Varying a nanobody against a polymer-forming cytoskeletal protein

The nanobody in this study covered a patch made mostly of loops on its target, a polymer-forming cytoskeletal protein. There, phenylalanine rings lay among glycines, asparagines and charged side chains. All structures and binding effects described here were computed, and none were measured.

Target sequence: MNTIIINGQRFNTSGNNISVTNNQVIVDGKVVQGNLSGIVEVKFEGDLASLKCNGSATVNGNVFGSVNAGGSVDCGDVGKNIDAGGSVTCGFVGGNIDAGGSVRYKK

Starting nanobody: EVQLVESGGGLVKPGGSLRLSCAASGFTFSIYFMFWFRQAPGKEREFVSAISRSGFMKYADSVKGRFTISRDNAKNSLYLQMNSLRAEDTAVYYCVTFLNEGGKNGYYWGQGTLVTVSS

Predicted starting complex, target first:
């Protein structure tokens, strides 16, 4: 069971492919939470297959695929690419990092 | 040149076990995520398992509890231990990586090794 925190609100999921729009959380292609509002910041505990969100993302874990975020990204290792509108703090990234801000690597 | 060479496939009865190996060369194996994919006849390729550079593991739901991925960075080798094999595990199994190194970028796939699970 993994924990997602959006705008200070917690909910649990068993899925691995996370997409967060302006008003929905989609897990493995299925809507699991609607009626979101405001600026969306995603915090995730555990390892992901992929993450796509319109806001910033914090992953306490690794992403085996790609991370796409409208804002900043803070995560562990990433198997493919990171595409962020803001800054990126990450471990090792197997592909490319496209960041609007600075990039800092964790040890 | 990037090379991924799978071995260890073969014919096995349901409930049996098989260990796949993948020998890697031409890139810095120890720093990249490694993957197993499979393709059954007439079906699309599907994810089986992955292992991060630090050893964190991910499995498809259909193989959890039966398959174990591992890596040996000193030997540039990836492994898949397959236990409690079923007919639906019959497929060509591929060793895969996604990398960006020395002008090489994207997915790299081995040629595959055939696993047949049959009475």

Numbering runs sequentially along each chain, without an antibody scheme. Each mutant was built from and compared with the working design, the best sequence up to that point.

With Phe33→Arg in place, the binder was predicted to underperform the starting design. This CDR1 ring had rested against the target's Phe64, Asp77, Val78 and Gly79, and the mutant could not be placed reliably. A flat, nonpolar face probably suited that spot better than a flexible cation, despite the nearby aspartate.

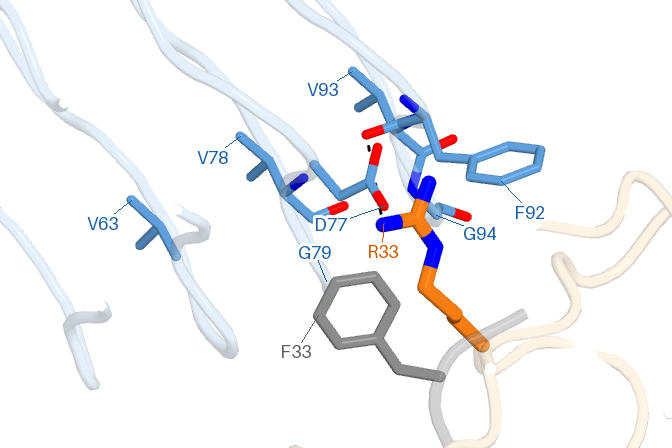
Phe33→Arg is shown with the old side chain gray, the new one orange, and target residues including Asp77, Val78 and Gly79 blue. Each close-up shows one of several predicted models, with close polar atoms joined by dashes; some don't hold up in repeat predictions, and the text doesn't count them.

After Arg53→Gly + Lys58→Leu, the binder was expected to hold on more loosely. In CDR2, Arg53 had touched the target's Asp77 and Phe92, while Lys58 had hydrogen-bonded to Asn16 and met Ala49 and Phe64. No dependable complex emerged, and the pair alone could not show which change was responsible.

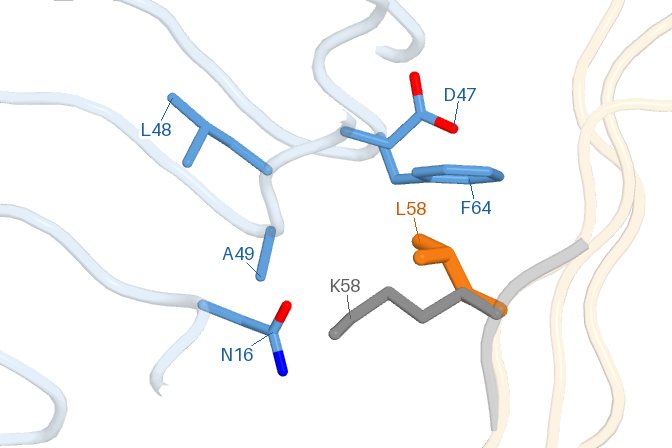
Lys58→Leu is overlaid on the earlier pose near target Asn16, Ala49 and Phe64.

For Phe33→Glu, predicted affinity was lower than the working design's. Its placement was uncertain, but glutamate would have brought a negative charge toward the target's Asp77. Since both charges had fared poorly here, losing the ring seemed the likelier common cause.

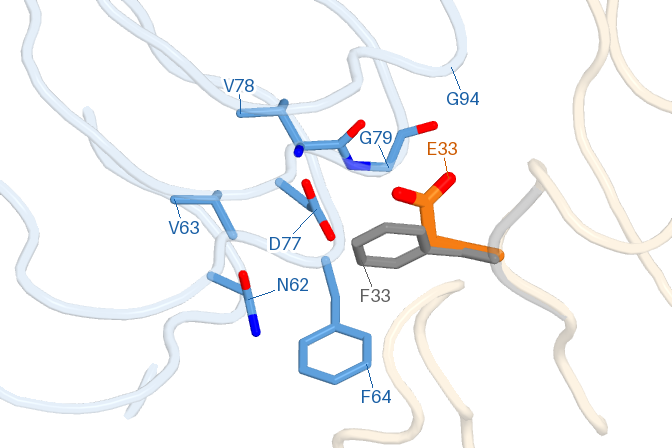
Phe33→Glu is overlaid on the earlier pose beside target Phe64, Asp77 and Gly79.

Tyr32→Asn + Met57→Thr was modelled as a probable impairment. The binder's Tyr32 had lain against the target's Phe92 and Gly94, whereas Met57 only grazed Phe64. Lost aromatic packing was a plausible explanation, though the changes were not separated and the new contacts were unresolved.

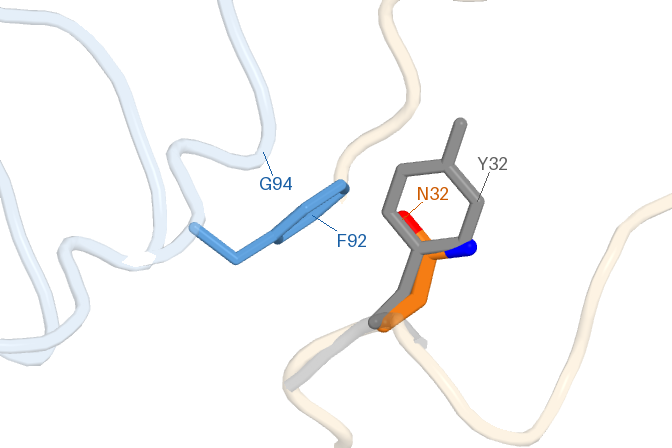
Tyr32→Asn is overlaid on the earlier pose with target Phe92 and Gly94.

With Ser52→Thr + Phe56→Asp, affinity was predicted to rise. Thr52 kept serine's contact with the target's Phe64. Asp56 hydrogen-bonded to the target's Asn62, which the ring had merely touched, although it sat near the like charge of Asp47. The binder's Arg53 also gained a salt bridge to the target's Asp77. These polar gains may have outweighed the repulsion, and both changes entered the working design, with neither individually credited.

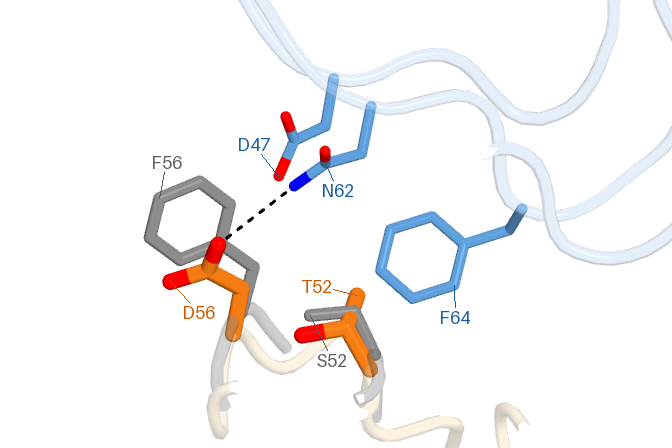
Ser52→Thr + Phe56→Asp is shown with target Asp47, Asn62 and Phe64.

The computed verdict on Thr52→Asn was improved binding. The residue traded contact with the target's Phe64 for a hydrogen bond to Asp77, and the binder's Asp56 no longer sat close to the target's Asp47. Asparagine's longer reach probably helped it donate to the carboxylate. The change was kept.

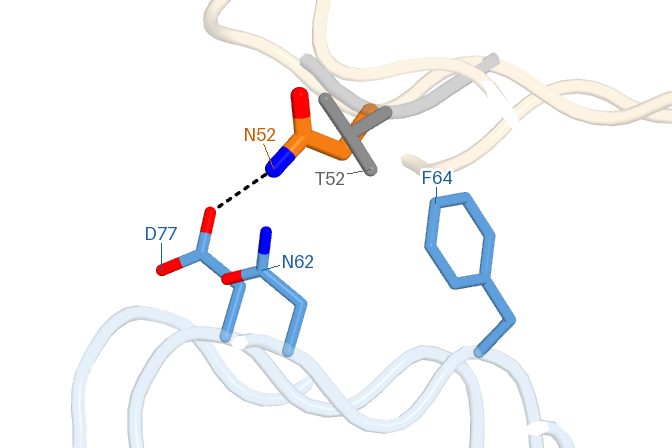
Thr52→Asn appears among target Asn62, Phe64 and Asp77.

Carrying Phe35→Leu + Tyr107→Phe, the binder was predicted to fall far short of the working design. Phe35 had only brushed the target's Phe64, while Tyr107 in CDR3 had leaned on Lys80 and hydrogen-bonded to it. No trustworthy pose remained. The missing hydroxyl, altered support beneath the binding loops, or both could have mattered.

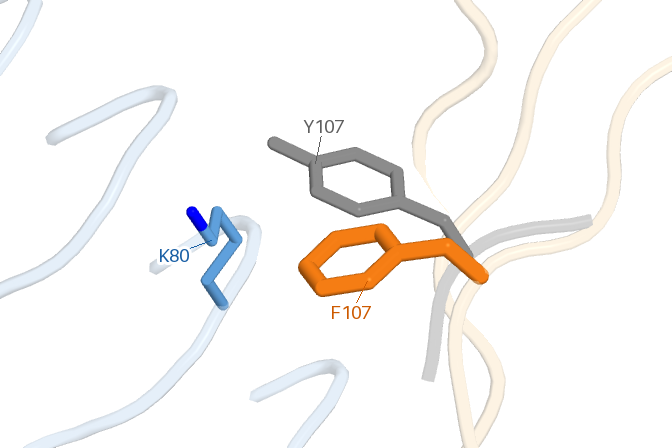
Tyr107→Phe is overlaid on the earlier pose beside target Lys80.

After Phe98→Asn, the modelled grip was far looser. This CDR3 ring had covered the target's Lys80, Asn81 and Gly95. The mutant had no convincing placement, and a small polar amide probably could not replace so broad a surface.

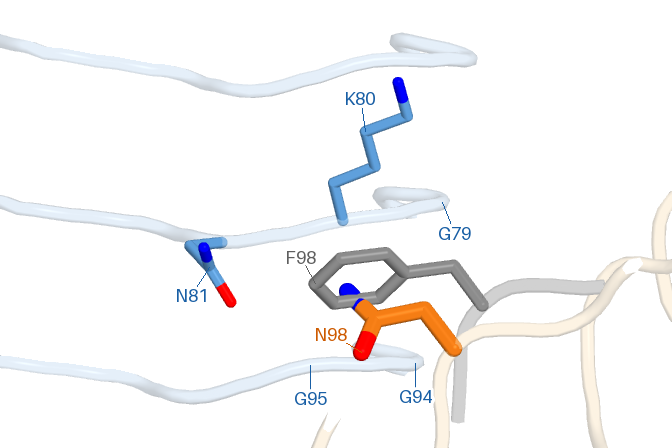
Phe98→Asn is shown near target Lys80, Asn81 and Gly95.

For Lys58→Leu alone, predicted affinity was higher, and the change joined the working design. Leucine gave up the hydrogen bond to the target's Asn16 and the contact with Leu48, but stayed against Ala49 and Phe64. Those nonpolar neighbours plausibly preferred an uncharged partner. This pointed to Arg53→Gly as the trouble in the earlier pair, although the surrounding sequence had since changed.

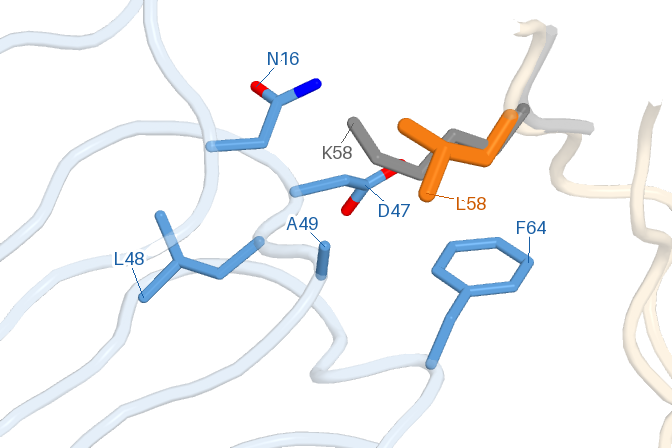
Lys58→Leu appears with target Asn16, Leu48, Ala49 and Phe64.

Phe98→Ile was a probable setback in the predictions. Isoleucine still touched the target's Lys80 but missed Asn81 and Gly95, and the binder's Asn100 also lost its contact with Gly95. Being hydrophobic was apparently not enough without the ring's reach and flat shape.

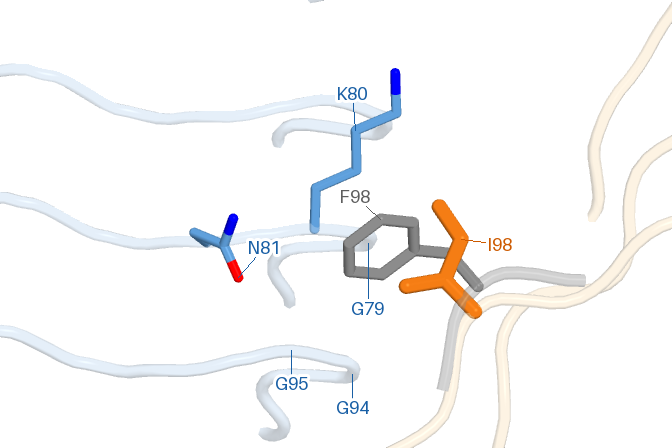
Phe98→Ile is drawn beside target Lys80, Asn81 and Gly95.

When Phe33→Arg was tried on the updated working design, affinity was predicted to fall steeply. The ring had still been nestled against the target's Phe64, Asp77, Val78 and Gly79, and again the mutant lacked a credible pose. The revised CDR2 evidently could not compensate.

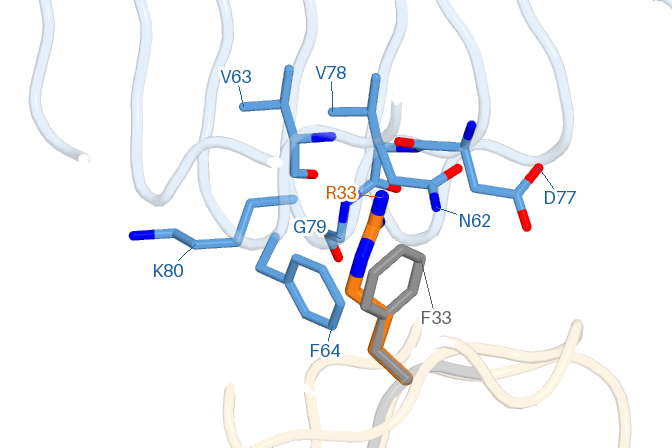
Phe33→Arg is overlaid on the earlier pose among target Phe64, Asp77, Val78 and Gly79.

With Met57→Phe, computed binding held steady. Both side chains only skimmed the target's Asp47 and Phe64, suggesting that this position contributed little to the interface. Methionine stayed.

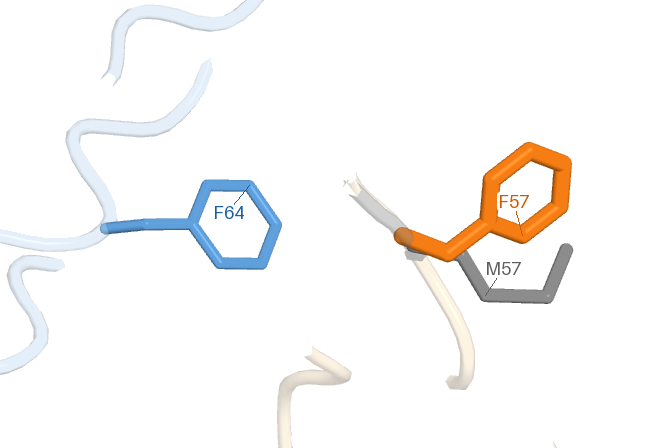
Met57→Phe is shown with target Phe64.

With Tyr107→Trp in place, the binder was predicted to roughly match the working design. Tryptophan lost the hydrogen bond to the target's Lys80 but still lay against it. Either that bond was dispensable or the larger ring made up for it. Tyrosine was retained.

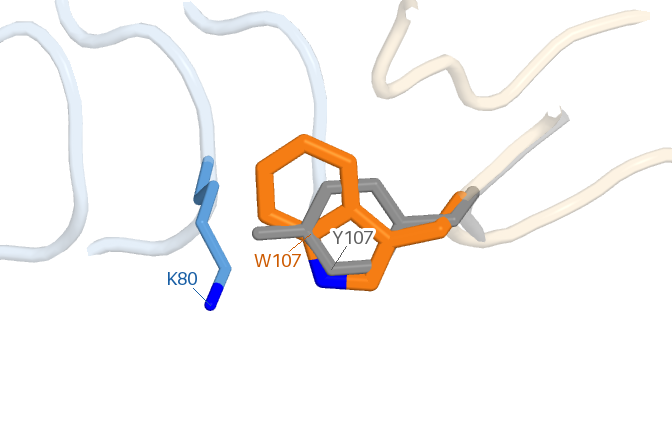
Tyr107→Trp appears next to target Lys80.

After Tyr32→Thr + Arg53→Asp, the binder was expected to hold on far more loosely. Both original residues had touched the target's Phe92, and Arg53 had formed the salt bridge to Asp77. The new arrangement was uncertain, but shrinking the side chain at 32 and setting acid against acid at 53 could each have hurt.

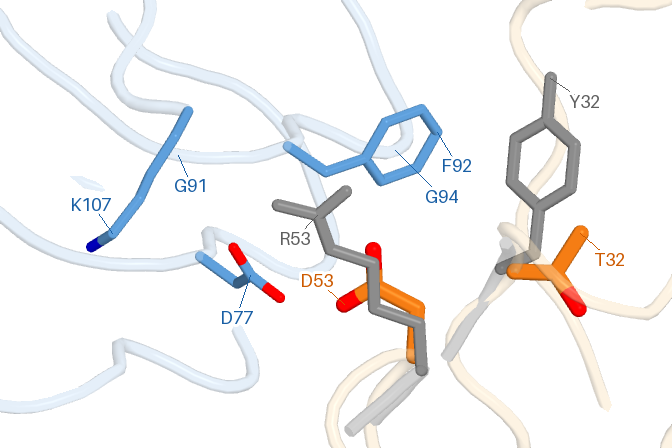
Tyr32→Thr + Arg53→Asp is overlaid on the earlier pose near target Asp77, Phe92 and Gly94.

For Ile51→Glu + Tyr107→Arg, predicted affinity was far lower. Ile51 had scarcely reached the target's Phe64, while Tyr107 had engaged Lys80, and the mutant could not be positioned with confidence. Arginine may have repelled that lysine, or glutamate may have disturbed a position that usually faces a nanobody's core.

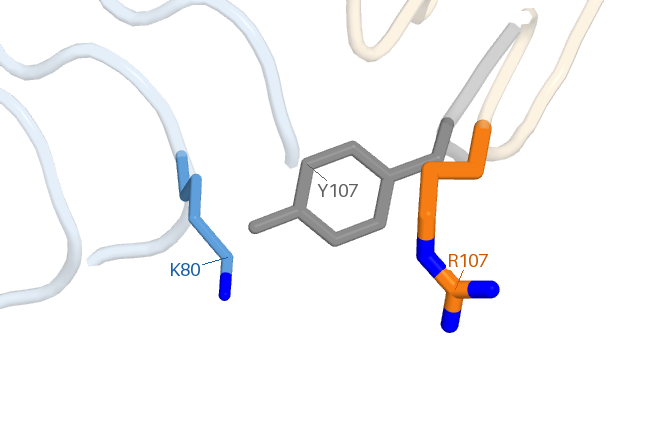
Tyr107→Arg is overlaid on the earlier pose with target Lys80.

Phe98→Asp was modelled as a severe impairment. The ring's contacts with the target's Lys80, Asn81 and Gly95 gave way to no well-defined complex. Any attraction to the lysine apparently failed to repay the lost packing, consistent with the asparagine result.

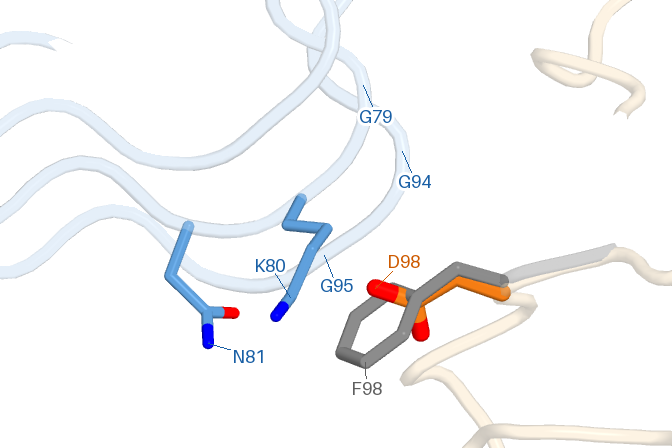
Phe98→Asp is overlaid on the earlier pose near target Lys80, Asn81 and Gly95.

With Tyr32→Pro + Phe98→Tyr, affinity was predicted to drop sharply. Pro32 kept contact with the target's Phe92 but lost Gly94. Tyr98 still covered Lys80 and Gly95 and added a hydrogen bond to Asn81. Proline, which constrains the backbone, was the likelier culprit, but the contacts alone did not explain so large a drop, and neither change was tested separately.

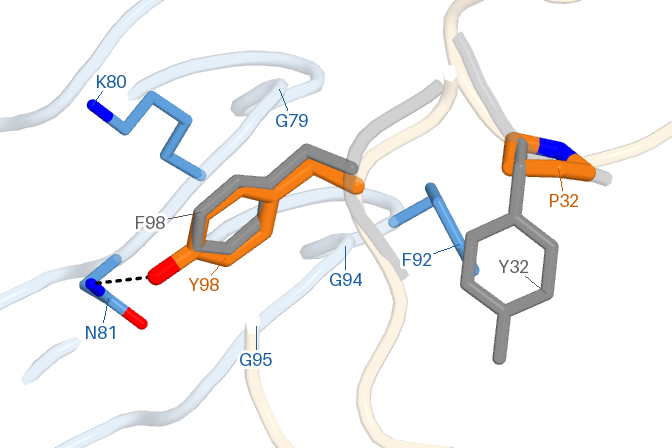
Tyr32→Pro + Phe98→Tyr is shown with target Lys80, Asn81, Phe92, Gly94 and Gly95.

The best design overall carried Ser52→Asn + Phe56→Asp + Lys58→Leu, all in CDR2. It was predicted to bind far better than the start, with moderate confidence in its modelled interface.

Final nanobody: EVQLVESGGGLVKPGGSLRLSCAASGFTFSIYFMFWFRQAPGKEREFVSAINRSGDMLYADSVKGRFTISRDNAKNSLYLQMNSLRAEDTAVYYCVTFLNEGGKNGYYWGQGTLVTVSS

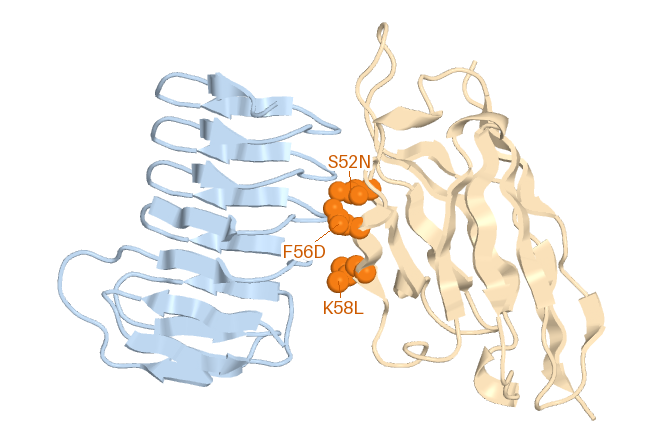
The whole final complex is shown with the target pale blue, the binder pale orange, and side chains that differ from the start as orange spheres.

The predictions favored aromatic side chains over this target's glycine-rich loops. The clearest cases were the binder's Phe33, against the target's Phe64 and Asp77 through Gly79, and its Phe98, against Lys80, Asn81 and Gly95. Binder position 107 accepted tyrosine or tryptophan beside the target's Lys80. The binder's Tyr32 also looked worth keeping, though it was only changed in pairs. Its Asn100, never varied, hydrogen-bonded to the target's Gly94 backbone and Asn96.

In CDR2, they favored matching the local chemistry: Asn52 and Arg53 facing the target's acidic Asp77, Asp56 hydrogen-bonding to its Asn62, and nonpolar Leu58 against its Ala49 and Phe64. They argued against either charge at binder position 33, against smaller, nonaromatic residues at 98 and, more tentatively, against like charges facing the target's Asp77 or Lys80.